A nanobody against a Streptomyces BON domain-containing protein

The target is a BON domain-containing protein from Streptomyces: MPAPNSAPRIVSRADLLKVFLRTDEELATEIRRTVVERLFPLSHEAVKVTVTEGIATLTGQVRDSHLLGMAERLTHSVEGIVQVHCQLETPTSP

The starting nanobody, numbered sequentially along its chain, is: QVKLQESGGGLVQPGESLTLSCAVSVRLSDILIVGWYRQAPGKQREMVASIFSGGETYYLDSVKGRFTVSRDNTKNTVKLQMNSLKPEDTAIYYCNAIEVRGNRLNEYWGQGTQVTVSS

All structures and binding outcomes here are computed predictions, and none has been measured.

Trial 1 makes Y58D/E107Q in the binder, and the result is a far better predicted binder than the start. In CDR2, Y58 lies against the target's loop residues R63 and D64. The aspartate instead touches target L42 and R63 and forms a salt bridge with the arginine. Binder position 107, in CDR3, only grazes target R38 before and after. The salt bridge is the likelier source of the gain, though the mutations are not tested apart. This becomes the working design.

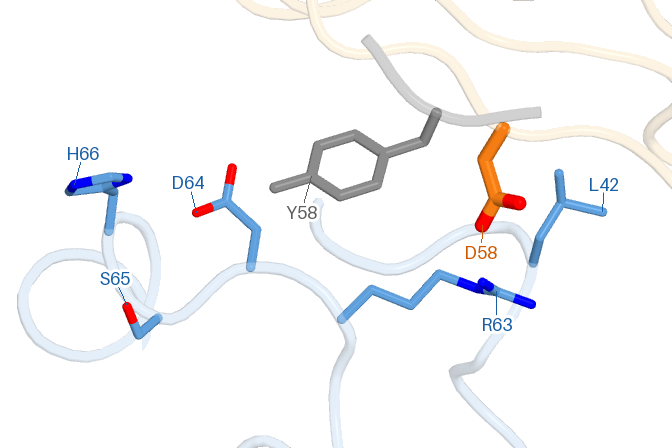
Y58D beside target L42, R63 and D64, with the old side chain gray, the new one orange and target residues blue. Here and below, any dashes link polar atoms that lie close in one sampled model; the description keeps to bonds found in a majority of the models.

Trial 2, F52W/Q107D, ranks worse than the working design. The CDR2 tryptophan keeps the phenylalanine's contact with target L67 and adds a hydrogen bond to the target backbone at L39, while binder D107 makes a salt bridge with target R38. Both look favorable, so the contacts do not explain the loss. Neither mutation is kept.

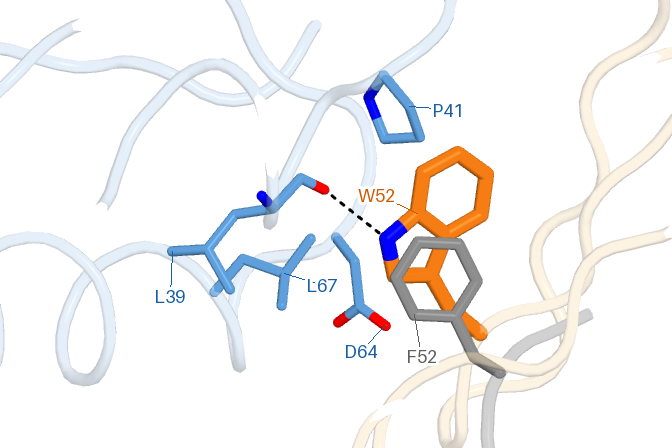
F52W with target L39, P41, D64 and L67.

With I33F/D58Y, trial 3 ranks far worse and is dropped. The binder can no longer be placed reliably, so there are no new contacts to read. Restoring the tyrosine removes the charge that pairs with target R63, and phenylalanine may be too bulky where I33, in CDR1, meets target L39. Either could be responsible.

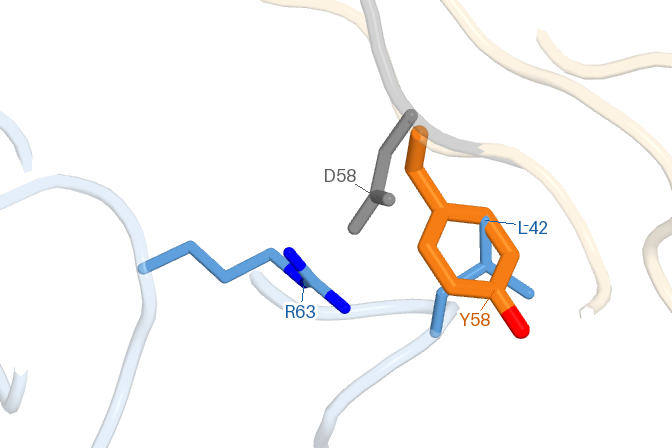
D58Y laid onto the earlier design's pose, near target L42 and R63.

Trial 4 introduces I33R/V100L and gives a better predicted binder. Where isoleucine rests on target L39, the arginine hydrogen bonds to the target backbone at R38 and lies against P41. In CDR3, the longer leucine keeps valine's contact with target M70 and also reaches L74, one helical turn along. Binder E56 now touches target H66 too. Both mutations plausibly help, and both enter the working design.

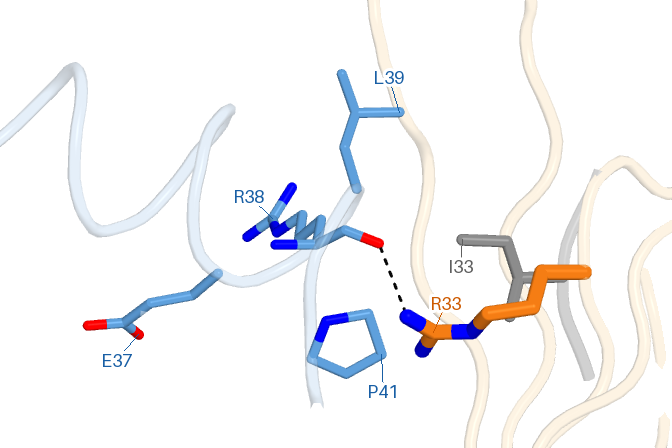
I33R with target E37, R38, L39 and P41.

In trial 5, F52L/N106D ranks better. Leucine covers target L67 as phenylalanine does, and binder position 106, in CDR3, has no lasting contact in either form. What is new is a hydrogen bond from binder R33 to the backbone of target L39. The smaller leucine may let the neighboring loop settle, although an indirect effect of the aspartate is possible. The working design takes both.

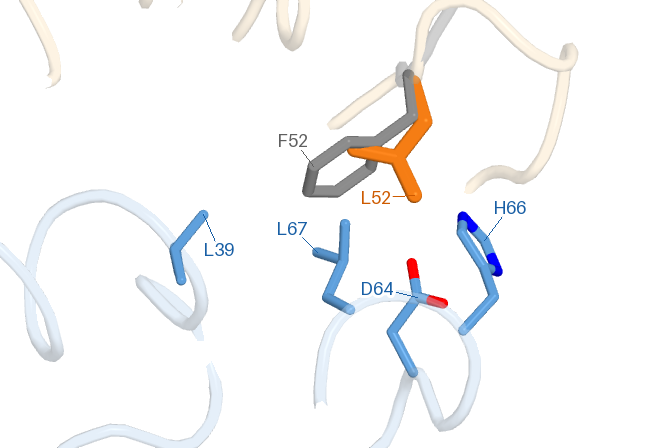
F52L with target L39, D64, H66 and L67.

Trial 6, D58E/Q107W, yields a far poorer predicted binder and is set aside. Glutamate still touches target L42 and R63, but the salt bridge is gone, suggesting that side-chain length matters here as well as charge. The tryptophan rests on target R38, which glutamine only brushes. Binder E56 gains a hydrogen bond to target H66 and binder L60 reaches target L42, but binder R33 loses its bond to the target backbone. The added contacts apparently do not make up for those lost.

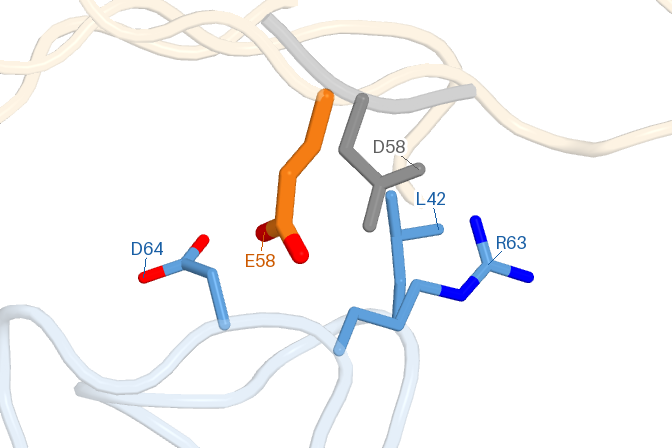
D58E beside target L42, R63 and D64.

R33N/L100N, in trial 7, ranks far worse and is not kept. No dependable binding geometry emerges. Asparagine is probably too short to replace binder R33 against target P41 and the L39 backbone, and too polar to replace binder L100 on the hydrophobic surface of target M70 and L74. The two effects cannot be separated.

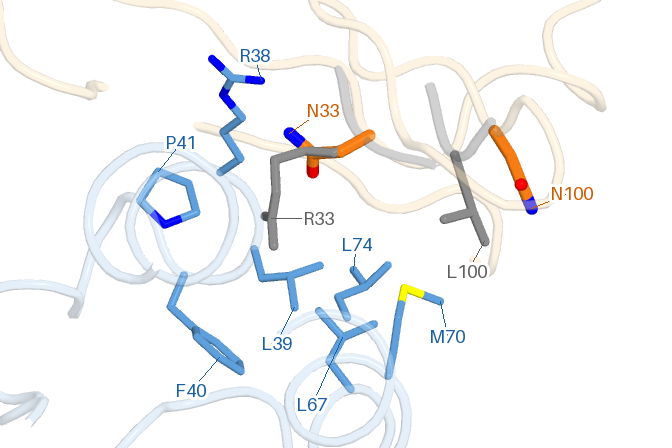
R33N/L100N laid onto the earlier design's pose, near target L39, P41, M70 and L74.

Trial 8 makes E56N/L105Y, a much poorer predicted binder. In CDR3, L105 sits among target R38, L39 and L74, with its own backbone hydrogen bonded to R38. Tyrosine bonds to target R38 and the T34 backbone and still meets L74, but no longer touches L39. In CDR2, position 56 moves from target H66 to a hydrogen bond with target D64. Binder L32, L52 and L60 gain contacts, while binder I98 comes off target R38. The ring may fit poorly in a space that suits leucine. The working design stands.

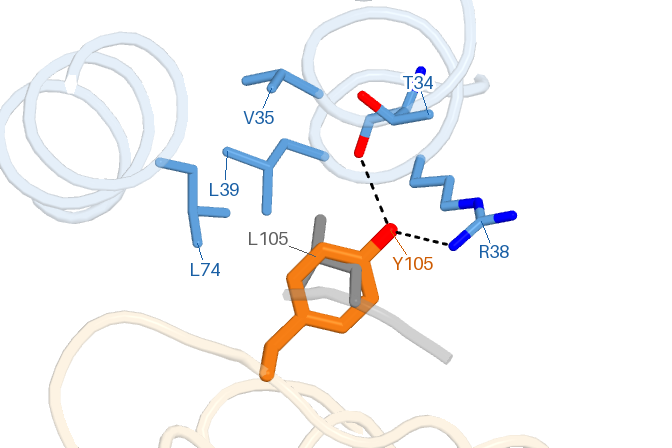
L105Y among target T34, V35, R38, L39 and L74.

In trial 9, R33F/I98V ranks far worse and is discarded. The binder's placement is uncertain, so only the old contacts offer clues. Phenylalanine cannot supply the arginine's hydrogen bond to the target backbone, and valine shortens the CDR3 side chain that leans on target R38.

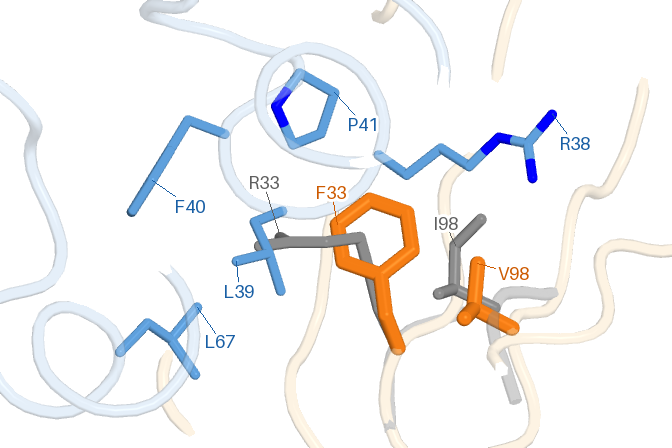
R33F/I98V laid onto the earlier design's pose, near target R38, L39 and P41.

Trial 10, I98L/Q107S, is a poorer predicted binder. Leucine keeps isoleucine's contact with target R38, while serine gives up glutamine's faint one. Binder L52 and L60 pick up target H66 and L42, respectively. Little here explains the drop, beyond perhaps a less snug fit around the target's arginine, and the pair is left behind.

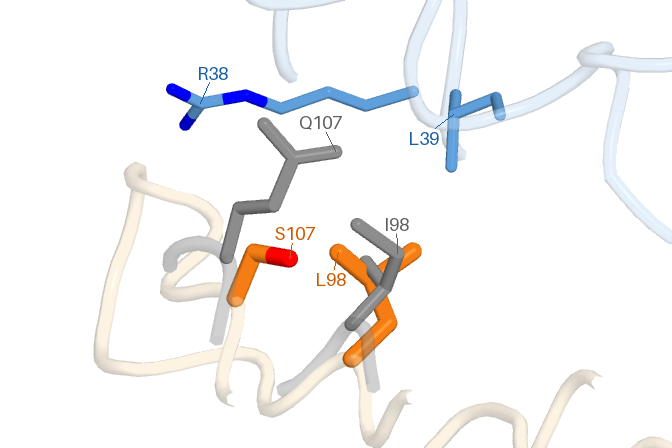
I98L/Q107S beside target R38 and L39.

With L32Y/R104M, trial 11 ranks far worse. In CDR1, L32 rests on target M70, whereas the tyrosine lies on target L67. In CDR3, methionine loses the arginine's glancing touch on target L74. The whole binder shifts: its L52 leaves target L67, its I98 leaves target R38, and its Y59 loses a backbone hydrogen bond to target R63. The tyrosine may be displacing its neighbor at position 52, though R104M could contribute. Neither is retained.

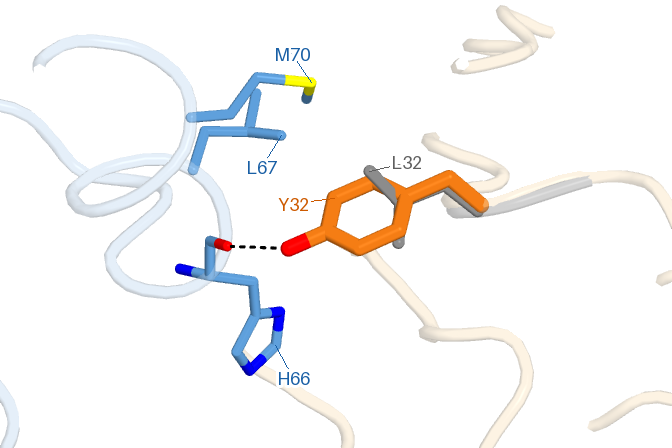
L32Y near target H66, L67 and M70, with the old binder laid onto the new pose.

Trial 12 tries R33T/N103I and produces a far poorer predicted binder, which is dropped. Threonine makes no stable contact, so the arginine's hold on target P41 and the L39 backbone disappears, and binder L52 also leaves target L67. Position 103, in CDR3, touches target S77 with either side chain. This points toward R33T, in keeping with the other replacements of that arginine.

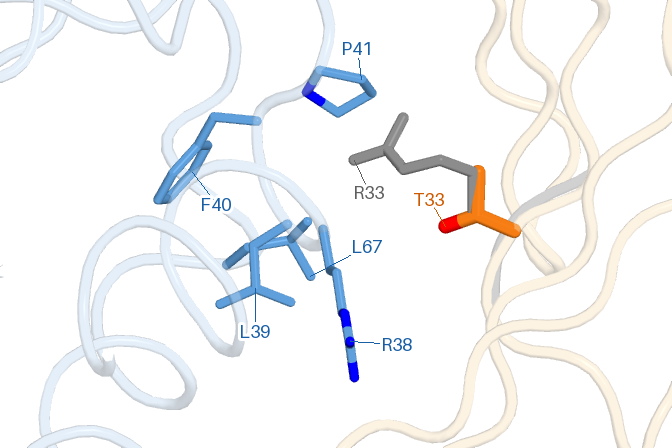
R33T with target R38, L39, F40, P41 and L67.

V34T/E56G, in trial 13, ranks about the same, and the working design is unchanged. Binder position 34, in CDR1, makes no persistent target contact either way. Glycine gives up the glutamate's contact with target H66, and binder Y59 loses its backbone bond to target R63, so both interactions appear dispensable.

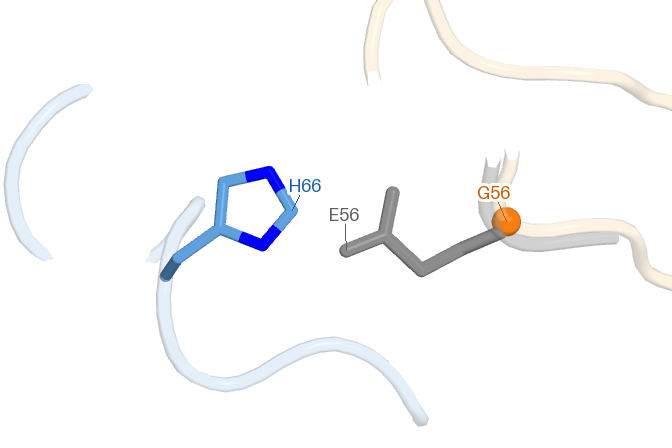
E56G beside target H66.

Trial 14 makes E56K/L100F, which ranks roughly level with the working design and is not adopted. Lysine trades target H66 for a salt bridge with target D64 and a hydrogen bond to the R63 backbone. Phenylalanine covers target M70 and L74 as leucine does, so that surface seems to accept a ring. Binder L52, Y59 and N103 lose interactions, which may offset the new salt bridge.

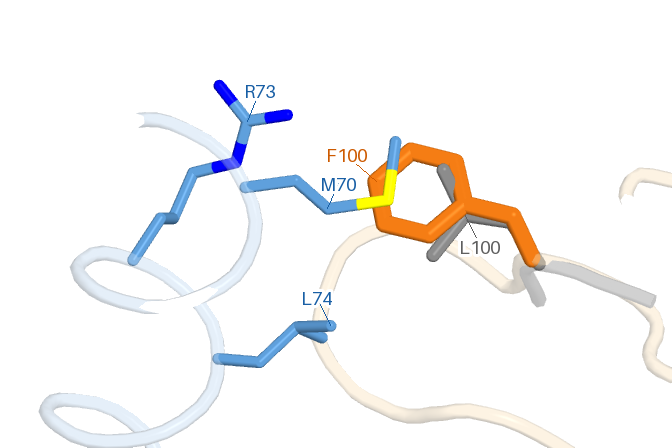
L100F with target M70, R73 and L74.

In trial 15, L52F/L105W is a far poorer predicted binder and is rejected. The complex has no trustworthy arrangement. Earlier designs accommodate binder F52 against target L67, so suspicion falls mainly on the tryptophan, probably too large for leucine's place among target R38, L39 and L74.

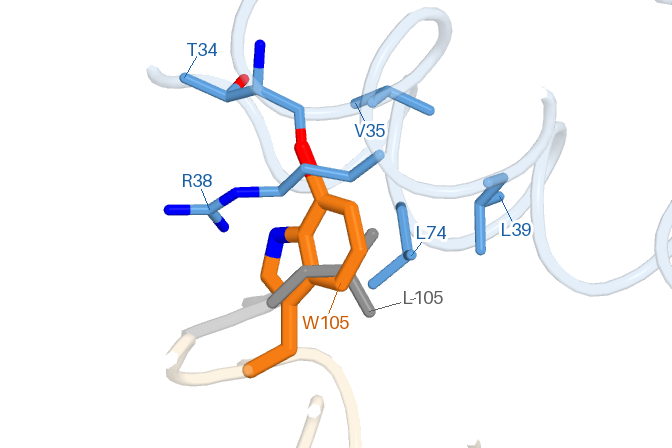
L105W laid onto the earlier design's pose, among target T34, V35, R38, L39 and L74.

Trial 16, L32F/E56K, leaves the ranking essentially unchanged. Phenylalanine extends leucine's contact with target M70 to L39 and L67, and lysine again leaves target H66 to pair with D64. Binder L60 gains target L42, but binder L52 loses target L67 and binder L100 loses target L74. The hydrophobic contact seems merely redistributed, and the working design stays.

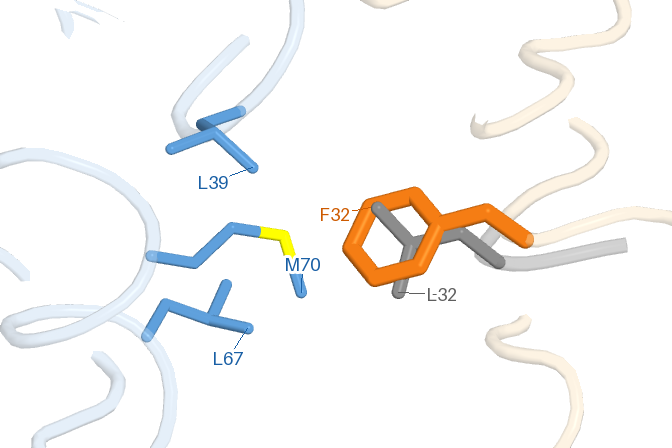
L32F with target L39, L67 and M70.

Trial 17 combines L32F/L105F and ranks far worse, so it is not kept. Binder F32 makes the same contacts as in trial 16, where it is tolerated alongside E56K, which implicates L105F. That ring still touches target R38, L39 and L74, but the residue's backbone hydrogen bond to R38 is lost. So are the hydrogen bonds of binder R33 and Y59 and the contact of binder L52 with target L67. The extra bulk may hold the binder out of register.

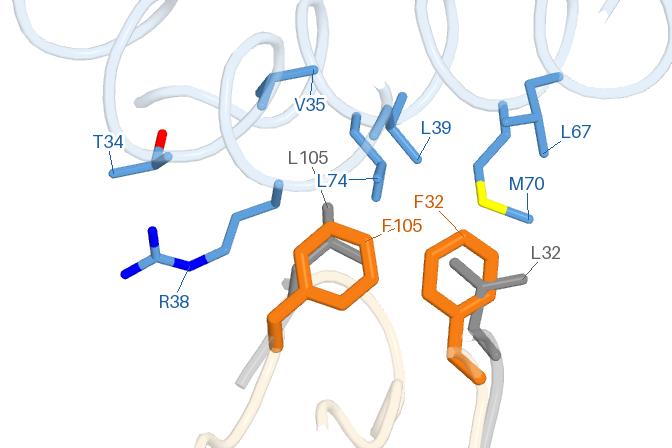
L32F/L105F with target R38, L39, L67, M70 and L74.

The best design overall is the one from trial 5, which carries I33R/F52L/Y58D/V100L/N106D/E107Q. It is a far better predicted binder than the start, and its interface is modelled with confidence.

Its sequence is: QVKLQESGGGLVQPGESLTLSCAVSVRLSDILRVGWYRQAPGKQREMVASILSGGETDYLDSVKGRFTVSRDNTKNTVKLQMNSLKPEDTAIYYCNAIELRGNRLDQYWGQGTQVTVSS

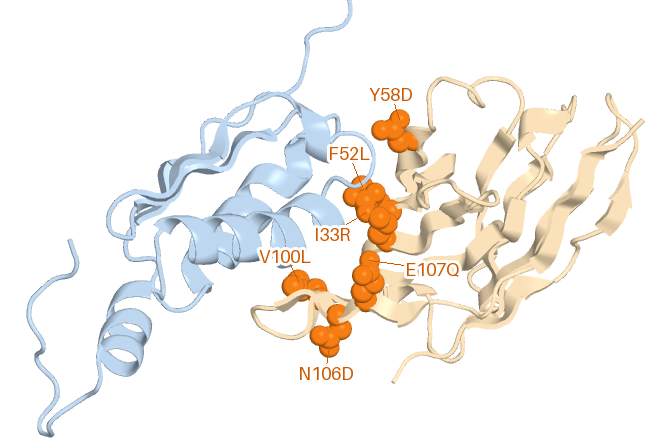
The whole final complex, with the target pale blue, the binder pale orange and side chains that differ from the start as orange spheres.

The predictions favor a binder that combines well-placed polar contacts with moderately sized hydrophobic side chains, although the paired mutations make each assignment an inference. Binder position 58 does best as aspartate, bridging to target R63, which the binder's framework D61 also engages. Binder position 33 does best as arginine, long enough to lie on target P41 and bond to the backbone at L39. Binder position 105 favors leucine, fitted among target R38, L39 and L74 with its backbone hydrogen bond intact. Around these, binder leucines 32, 52 and 100 cover the target's helical face at L67, M70 and L74, and binder I98 supports target R38. Phenylalanine seems tolerated at binder positions 32 and 100, and position 56 accepts glycine or lysine without benefit.

In the binder, the predictions argue against aromatic rings at 105, asparagine, threonine or phenylalanine at 33, glutamate or tyrosine at 58, and probably tyrosine at 32. Extra salt bridges to target R38 or D64 bring no predicted gain in the combinations tried, so preserving the fit of binder R33, D58 and L105 appears to matter more than adding contacts.